User: The target is a PilZ domain-containing protein from Gammaproteobacteria: MPPLENADKPVKTNRKIILSGKNGQAHALLVDLSAQHAGVISQRGAKEGTELELIFEIPAFKQFVTLALSAVVSHRHRAKEGVYLKFSFTRNTPEEQAALEDFLAYKHRLLEMGRQQAHPHESLE

The starting nanobody, numbered sequentially along its chain, is: QVQLVESGGALVQPGGSLRLSCAASGFTIRGAVLRWYRQAPGKEREWVAGMSSLGSSTSYEDSVKGRFTISRDDARNTVYLQMNSLKPEDTAVYYCNVIRVEEYWGQGTQVTVSS

Co-folded model of the target and the binder:
Amino acid sequence: MPPLENADKPVKTNRKIILSGKNGQAHALLVDLSAQHAGVISQRGAKEGTELELIFEIPAFKQFVTLALSAVVSHRHRAKEGVYLKFSFTRNTPEEQAALEDFLAYKHRLLEMGRQQAHPHESLE
Amino acid sequence: QVQLVESGGALVQPGGSLRLSCAASGFTIRGAVLRWYRQAPGKEREWVAGMSSLGSSTSYEDSVKGRFTISRDDARNTVYLQMNSLKPEDTAVYYCNVIRVEEYWGQGTQVTVSS
């Protein structure tokens, strides 16, 4: 397989996520994901610059893998179902990076196959 | 039935060693984040050690670095904490924590280090 050419390109997801910090944990919804960022819908707001641990499960390497990533809130805004929080990952181990890349590569291939099947003559690289 | 059961806690002299085990049943630890916590009398529970989902990254609280080692045996569905060079300040109830989609905790095992 060729290496990921656009690892920061987010994919949409709809996965349960736990936001963990000094004041406890909150359950939220992971709505987009890339190799460097995560988008989360939460009922609790958080100020930009807040550091939290993001805990969520993705399929990678033909199994389910839980990631526990350190991240900082880089942007926020109101959303229909709560507050949208954009997190920038502050630390990735090689294991975490490999799992993210495996998941993202699969998701990006599915999206490209869908575009080619639906609009083959209009597909853009 | 989903369950985590810690074992191996004991009374031990300073400088001694213990190995704690945490056996999981009803779910697999494969792909899970693994952690140990401890709670000494009159203190809040504190994180002691952690291991990433596939086992390539470990981390430790400063006071136990070089003395404690977290490990996993996915085939036996068991988490371990090897504790060496034990000190009286290591006296605590030790808890296993396993995180998949849900977070699981054991009931704890008592470690007492005294002369």

Expert: All structures and effects described here come from computation, and none is measured by experiment.

User: What does Ser56Asn do in the nanobody's CDR2?

Expert: Computed binding goes down. Ser56 hydrogen-bonds to Glu95, on a target helix, through both its backbone and its side chain. Asparagine can also donate hydrogen bonds, but the mutant has no reliable pose, so the reason it fares worse is unclear. The starting design remains the template.

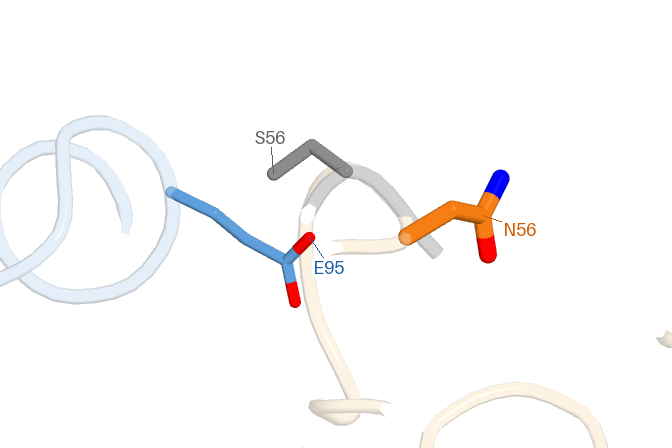
Ser56Asn laid onto the template's pose near target Glu95, with the old side chain gray, the new one orange and the target's residues blue. Each close-up shows one of several predicted models, with close polar atoms joined by dashes; the discussion ignores those that don't recur across predictions.

User: What about Gly55Met, one position earlier?

Expert: This mutation is computed to be unfavorable. The backbone of Gly55 hydrogen-bonds to the target's Glu95, and with methionine the nanobody cannot be placed with confidence. Glycine allows backbone angles that other residues resist, which this turn may need. The template keeps it.

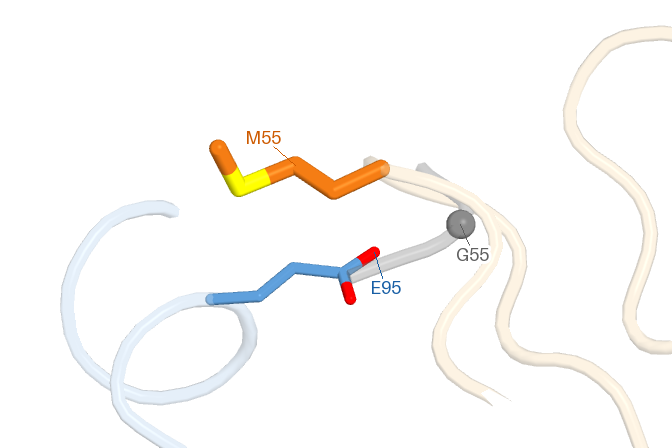
Gly55Met near the target's Glu95.

User: And an aromatic residue there, Gly55Tyr?

Expert: Computed binding falls here too. No dependable pose emerges to show what becomes of the backbone bond to target Glu95. Since both a flexible chain and a ring do worse than glycine, the turn probably lacks either the room or the geometry for a large side chain.

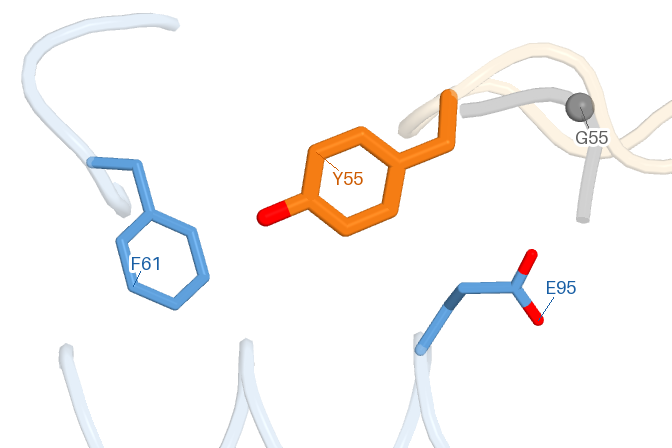
Gly55Tyr with the target's Phe61 and Glu95.

User: How does Ser53Pro+Leu54Ile fare in CDR2?

Expert: Computed binding is essentially unchanged, so the template stays. Ser53 hydrogen-bonds to the target's Thr66 backbone and to Glu95, whereas proline rests against Thr66, Leu67 and Ala68. Leu54 lies against target Phe61 and Glu95, with a backbone bond to the latter, whereas isoleucine meets Val65, Glu95 and Glu96.

The pose shifts as well. The nanobody's Arg35 gains a hydrogen bond to target Ser20, but its Gly31 and Val33 let go of Thr66, and Ser56 loses its backbone bond to Glu95. The gains and losses appear to cancel.

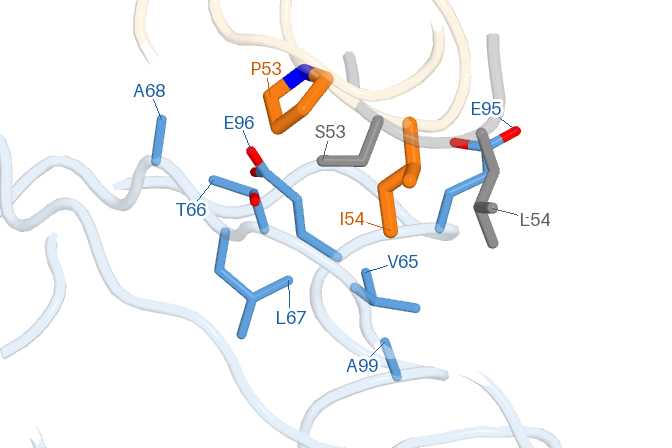
Ser53Pro+Leu54Ile with target Val65, Thr66, Leu67, Ala68, Glu95, Glu96 and Ala99.

User: What happens with Arg35Lys in CDR1?

Expert: The swap is computed to be unfavorable. Arg35 forms a salt bridge with Glu53 on a target strand, and the lysine design has no trustworthy pose. Lysine preserves the charge, so arginine's longer reach or its broad, hydrogen-bonding tip may be what matters. Arg35 stays.

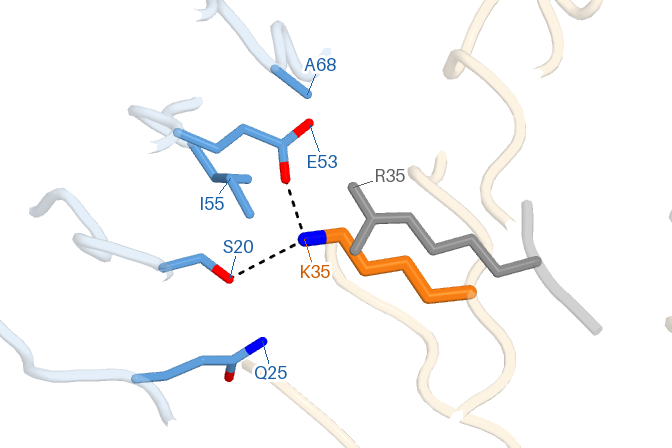
Arg35Lys among the target's Ser20, Gln25, Glu53, Ile55 and Ala68.

User: In CDR3, what is the effect of Val101Asp?

Expert: Computed binding drops. Val101 sits against the target's Glu57, so aspartate would bring a negative charge beside another. Repulsion is a plausible cause, although the mutant's placement is too uncertain to show it. The template is unchanged.

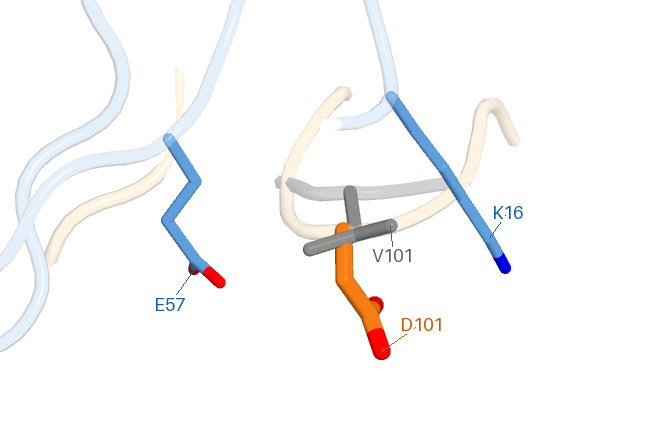
Val101Asp near the target's Lys16 and Glu57.

User: Back in CDR2, what does Ser56Lys do?

Expert: It leaves computed binding about level, and is not carried forward. Lysine retains the backbone hydrogen bond to target Glu95 and replaces serine's side-chain bond with packing against that residue. Despite the opposite charges, no salt bridge appears. The serine hydroxyl thus seems dispensable, which suggests that losing it is not enough to explain the asparagine result.

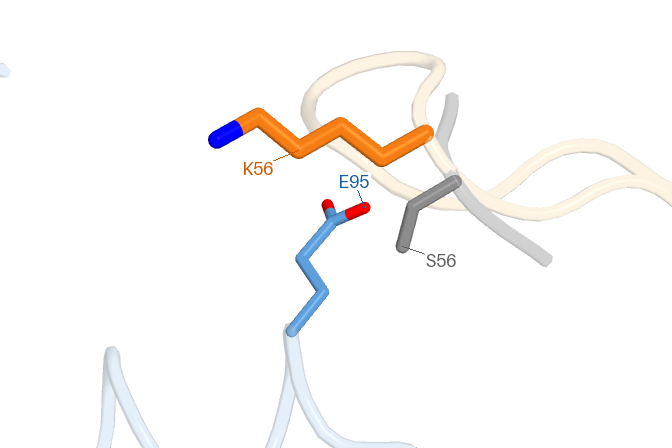
Ser56Lys beside the target's Glu95.

User: What about Val101Ala?

Expert: Computed binding goes up, and this design becomes the template. Valine presses against the target's Glu57, while alanine only grazes it, so no added contact explains the gain. Taken with the aspartate result, it suggests that a small, uncharged side chain suits this spot, perhaps by crowding the glutamate less.

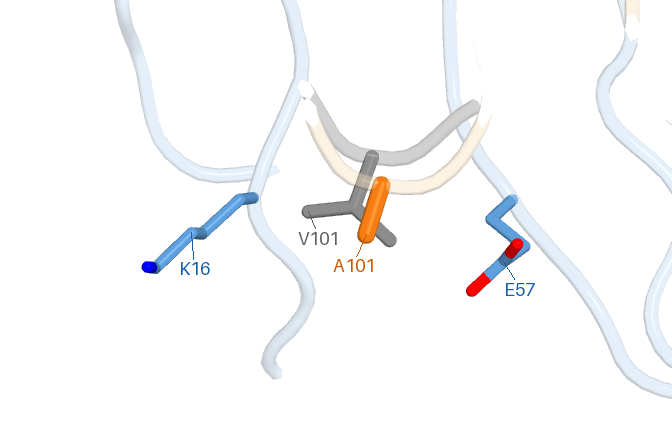
Val101Ala with the target's Lys16 and Glu57.

User: What comes of Leu54Val+Glu102Asp?

Expert: Together they are computed to be favorable, and both enter the template. In CDR2, Leu54 contacts target Phe61 and Glu95, while valine settles against Val65, Glu95 and Glu96. In CDR3, Glu102 hardly reaches the target's Lys16, but the shorter aspartate forms a salt bridge with it.

Elsewhere, the nanobody's Ala101 now rests on target Glu57 and its Glu103 on Ile18, while Ser56 loses its hold on Glu95. The salt bridge is an appealing explanation, but neither mutation is tested alone, so the credit belongs to the pair.

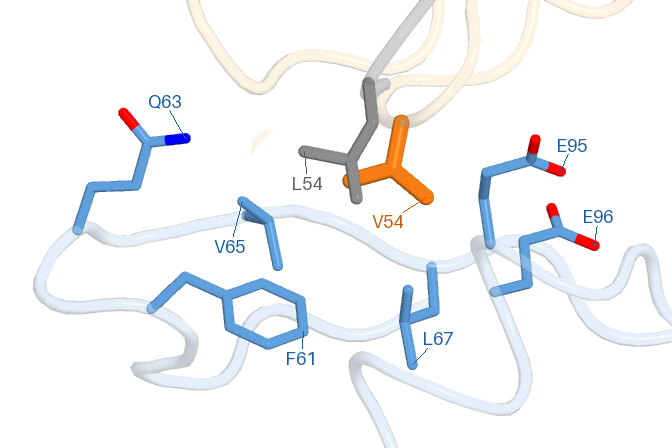
Leu54Val with target Phe61, Gln63, Val65, Leu67, Glu95 and Glu96.

User: And if the side chains are trimmed with Val54Gly+Ile99Val?

Expert: Computed binding goes down sharply, and neither mutation is kept. In the template, Val54 covers the target's Val65, Glu95 and Glu96, and Ile99 in CDR3 lies against target Ile55. The mutant yields no convincing pose. Removing nonpolar surface from both loops probably costs packing, though either change could account for most of the loss.

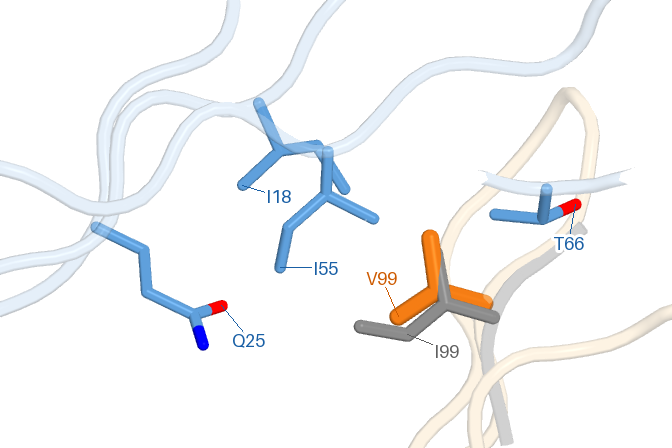
Ile99Val with the target's Ile18, Gln25, Ile55 and Thr66.

User: How does Ser53Gly turn out?

Expert: It is computed to be favorable and joins the template. Ser53 packs against the target's Thr66 and hydrogen-bonds to its backbone, while glycine makes only a glancing contact. The nanobody's Arg100 also loses a backbone bond to Thr66, but its Glu103 gains packing and a hydrogen bond with target His27. A more flexible CDR2 may let the nanobody settle so that CDR3 fits better.

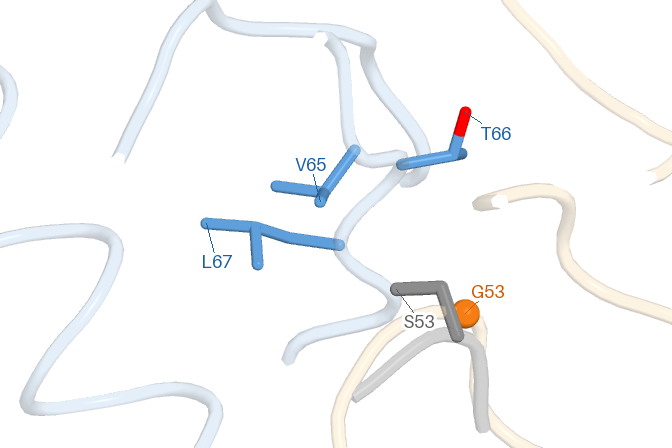
Ser53Gly beside the target's Val65, Thr66 and Leu67.

User: Does Thr28Ser in CDR1 make a difference?

Expert: Computed binding holds about steady. Neither threonine nor serine makes a lasting contact with the target here, so removing a methyl group has little to act on. The template keeps Thr28.

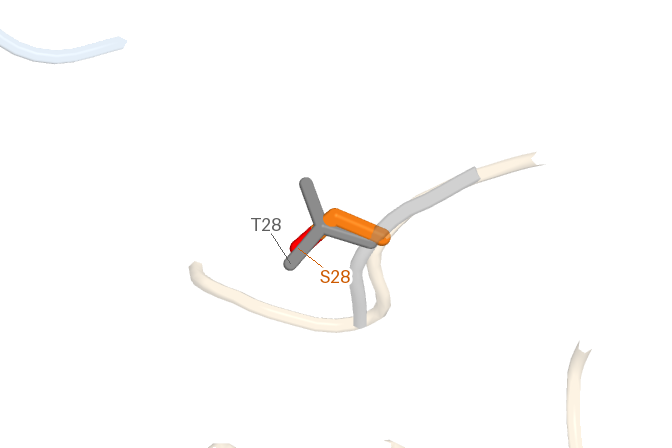
Thr28Ser, with no target residue close enough to be drawn.

User: What about Ala32Pro in the same loop?

Expert: This one lowers computed binding and is set aside. Alanine and proline both just brush the target's Thr66, and the losses lie elsewhere. The nanobody's Arg35 and Glu103 lose their hydrogen bonds to target Ser20 and His27, respectively, and Ala101 comes away from Glu57. Proline's rigid backbone may reshape CDR1 enough to disturb how the whole nanobody sits.

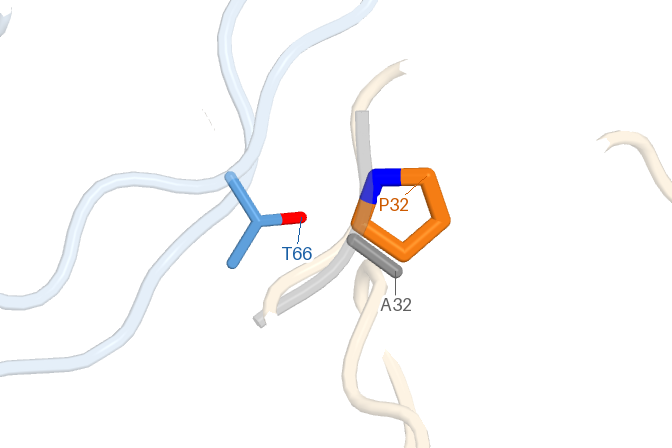
Ala32Pro near the target's Thr66.

User: What does Arg100Gln do in CDR3?

Expert: It is computed to be strongly unfavorable. Arg100 forms a salt bridge with Glu57 on a target strand. Glutamine is polar but neutral, so it cannot supply that pairing, and the design has no well-defined pose. The charge pair is probably an important anchor, and arginine stays.

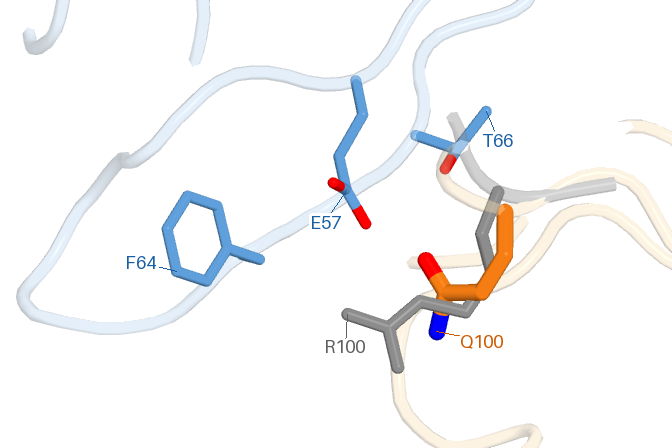
Arg100Gln laid onto the template's pose, with target Glu57, Phe64 and Thr66.

User: And Ser52Lys in CDR2?

Expert: Computed binding rises, making this design the template. By this stage Ser52 has only a faint contact with the target's Glu96. Lysine packs along Glu96, forms salt bridges with both it and target Glu53, and hydrogen-bonds to the backbone of Ala68. A long, positive side chain seems well matched to this acidic site between strand and helix, which serine is too short to span.

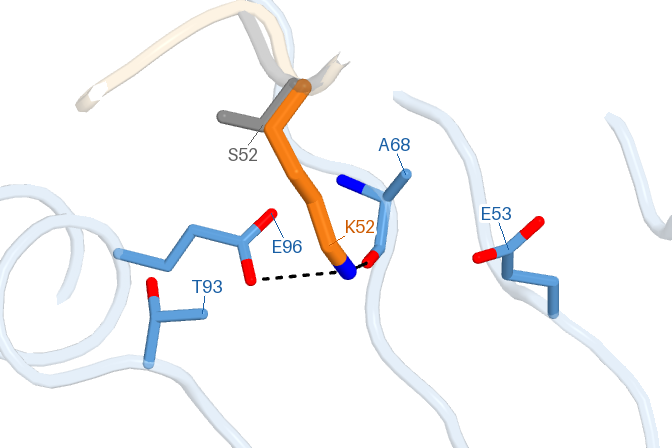
Ser52Lys with the target's Glu53, Ala68, Thr93 and Glu96.

User: How does Arg100Pro fare?

Expert: Computed binding goes down, so the template keeps its arginine. Arg100 both packs against and pairs with the target's Glu57. Proline gives up these contacts, making a backbone hydrogen bond to Thr66 instead, while the nanobody's Ile99 gains contact with target Ile18. These apparently do not make up for the salt bridge, in line with the glutamine result.

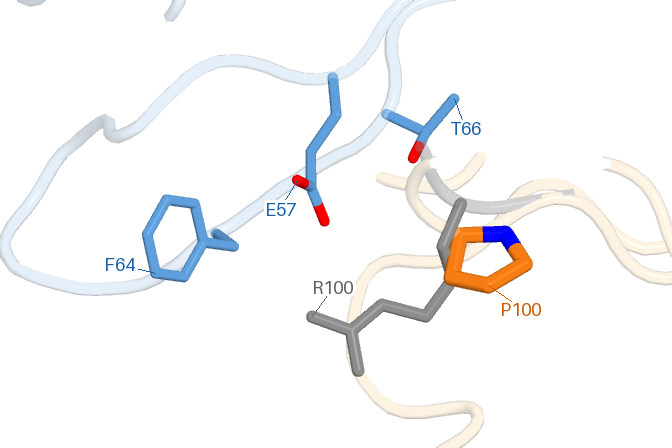
Arg100Pro with the target's Glu57, Phe64 and Thr66.

User: Which design is best overall?

Expert: It is the one carrying Ser52Lys+Ser53Gly+Leu54Val+Val101Ala+Glu102Asp. Its computed binding is far above that of the starting nanobody, and its interface is predicted with confidence.

Its sequence is: QVQLVESGGALVQPGGSLRLSCAASGFTIRGAVLRWYRQAPGKEREWVAGMKGVGSSTSYEDSVKGRFTISRDDARNTVYLQMNSLKPEDTAVYYCNVIRADEYWGQGTQVTVSS

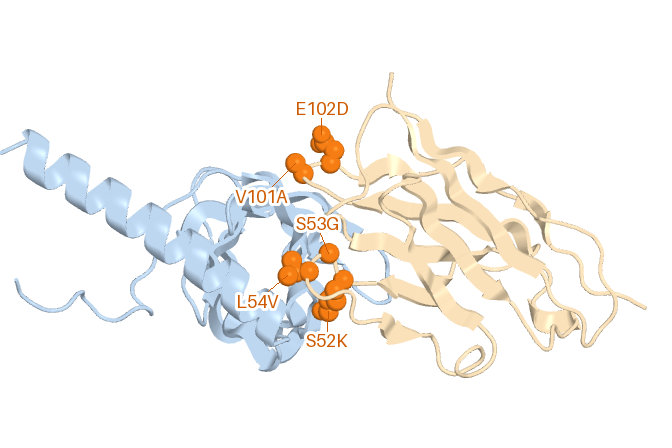
The final complex, with the target pale blue, the nanobody pale orange and the side chains that differ from the start as orange spheres.

User: What does this target want from a binder?

Expert: The predictions favor well-placed charges. On the nanobody, that means arginine at 35 for target Glu53 and Ser20, lysine at 52 for Glu53 and Glu96, and arginine at 100 for Glu57. Aspartate at 102 pairs with target Lys16, although its benefit is seen only together with Val54.

Packing and hydrogen bonds fill in around these pairs. The nanobody's Gly31, Val33 and Ile99 hold the target's Thr66, with Ile99 also covering Ile55. Val54 rests on target Glu95, Tyr37 in the framework bonds to Gln25, and Glu103 engages Ile18 and His27. Small residues are favored at other nanobody positions: glycine at 53 and 55, and alanine at 101.

The predictions weigh against bulk at nanobody position 55, asparagine at 56, proline at 32, an acid at 101, and shrinking 54 and 99 together. They also favor leaving both arginines in place, since even lysine falls short at 35, and giving up the charge at 100 lowers computed binding with either glutamine or proline.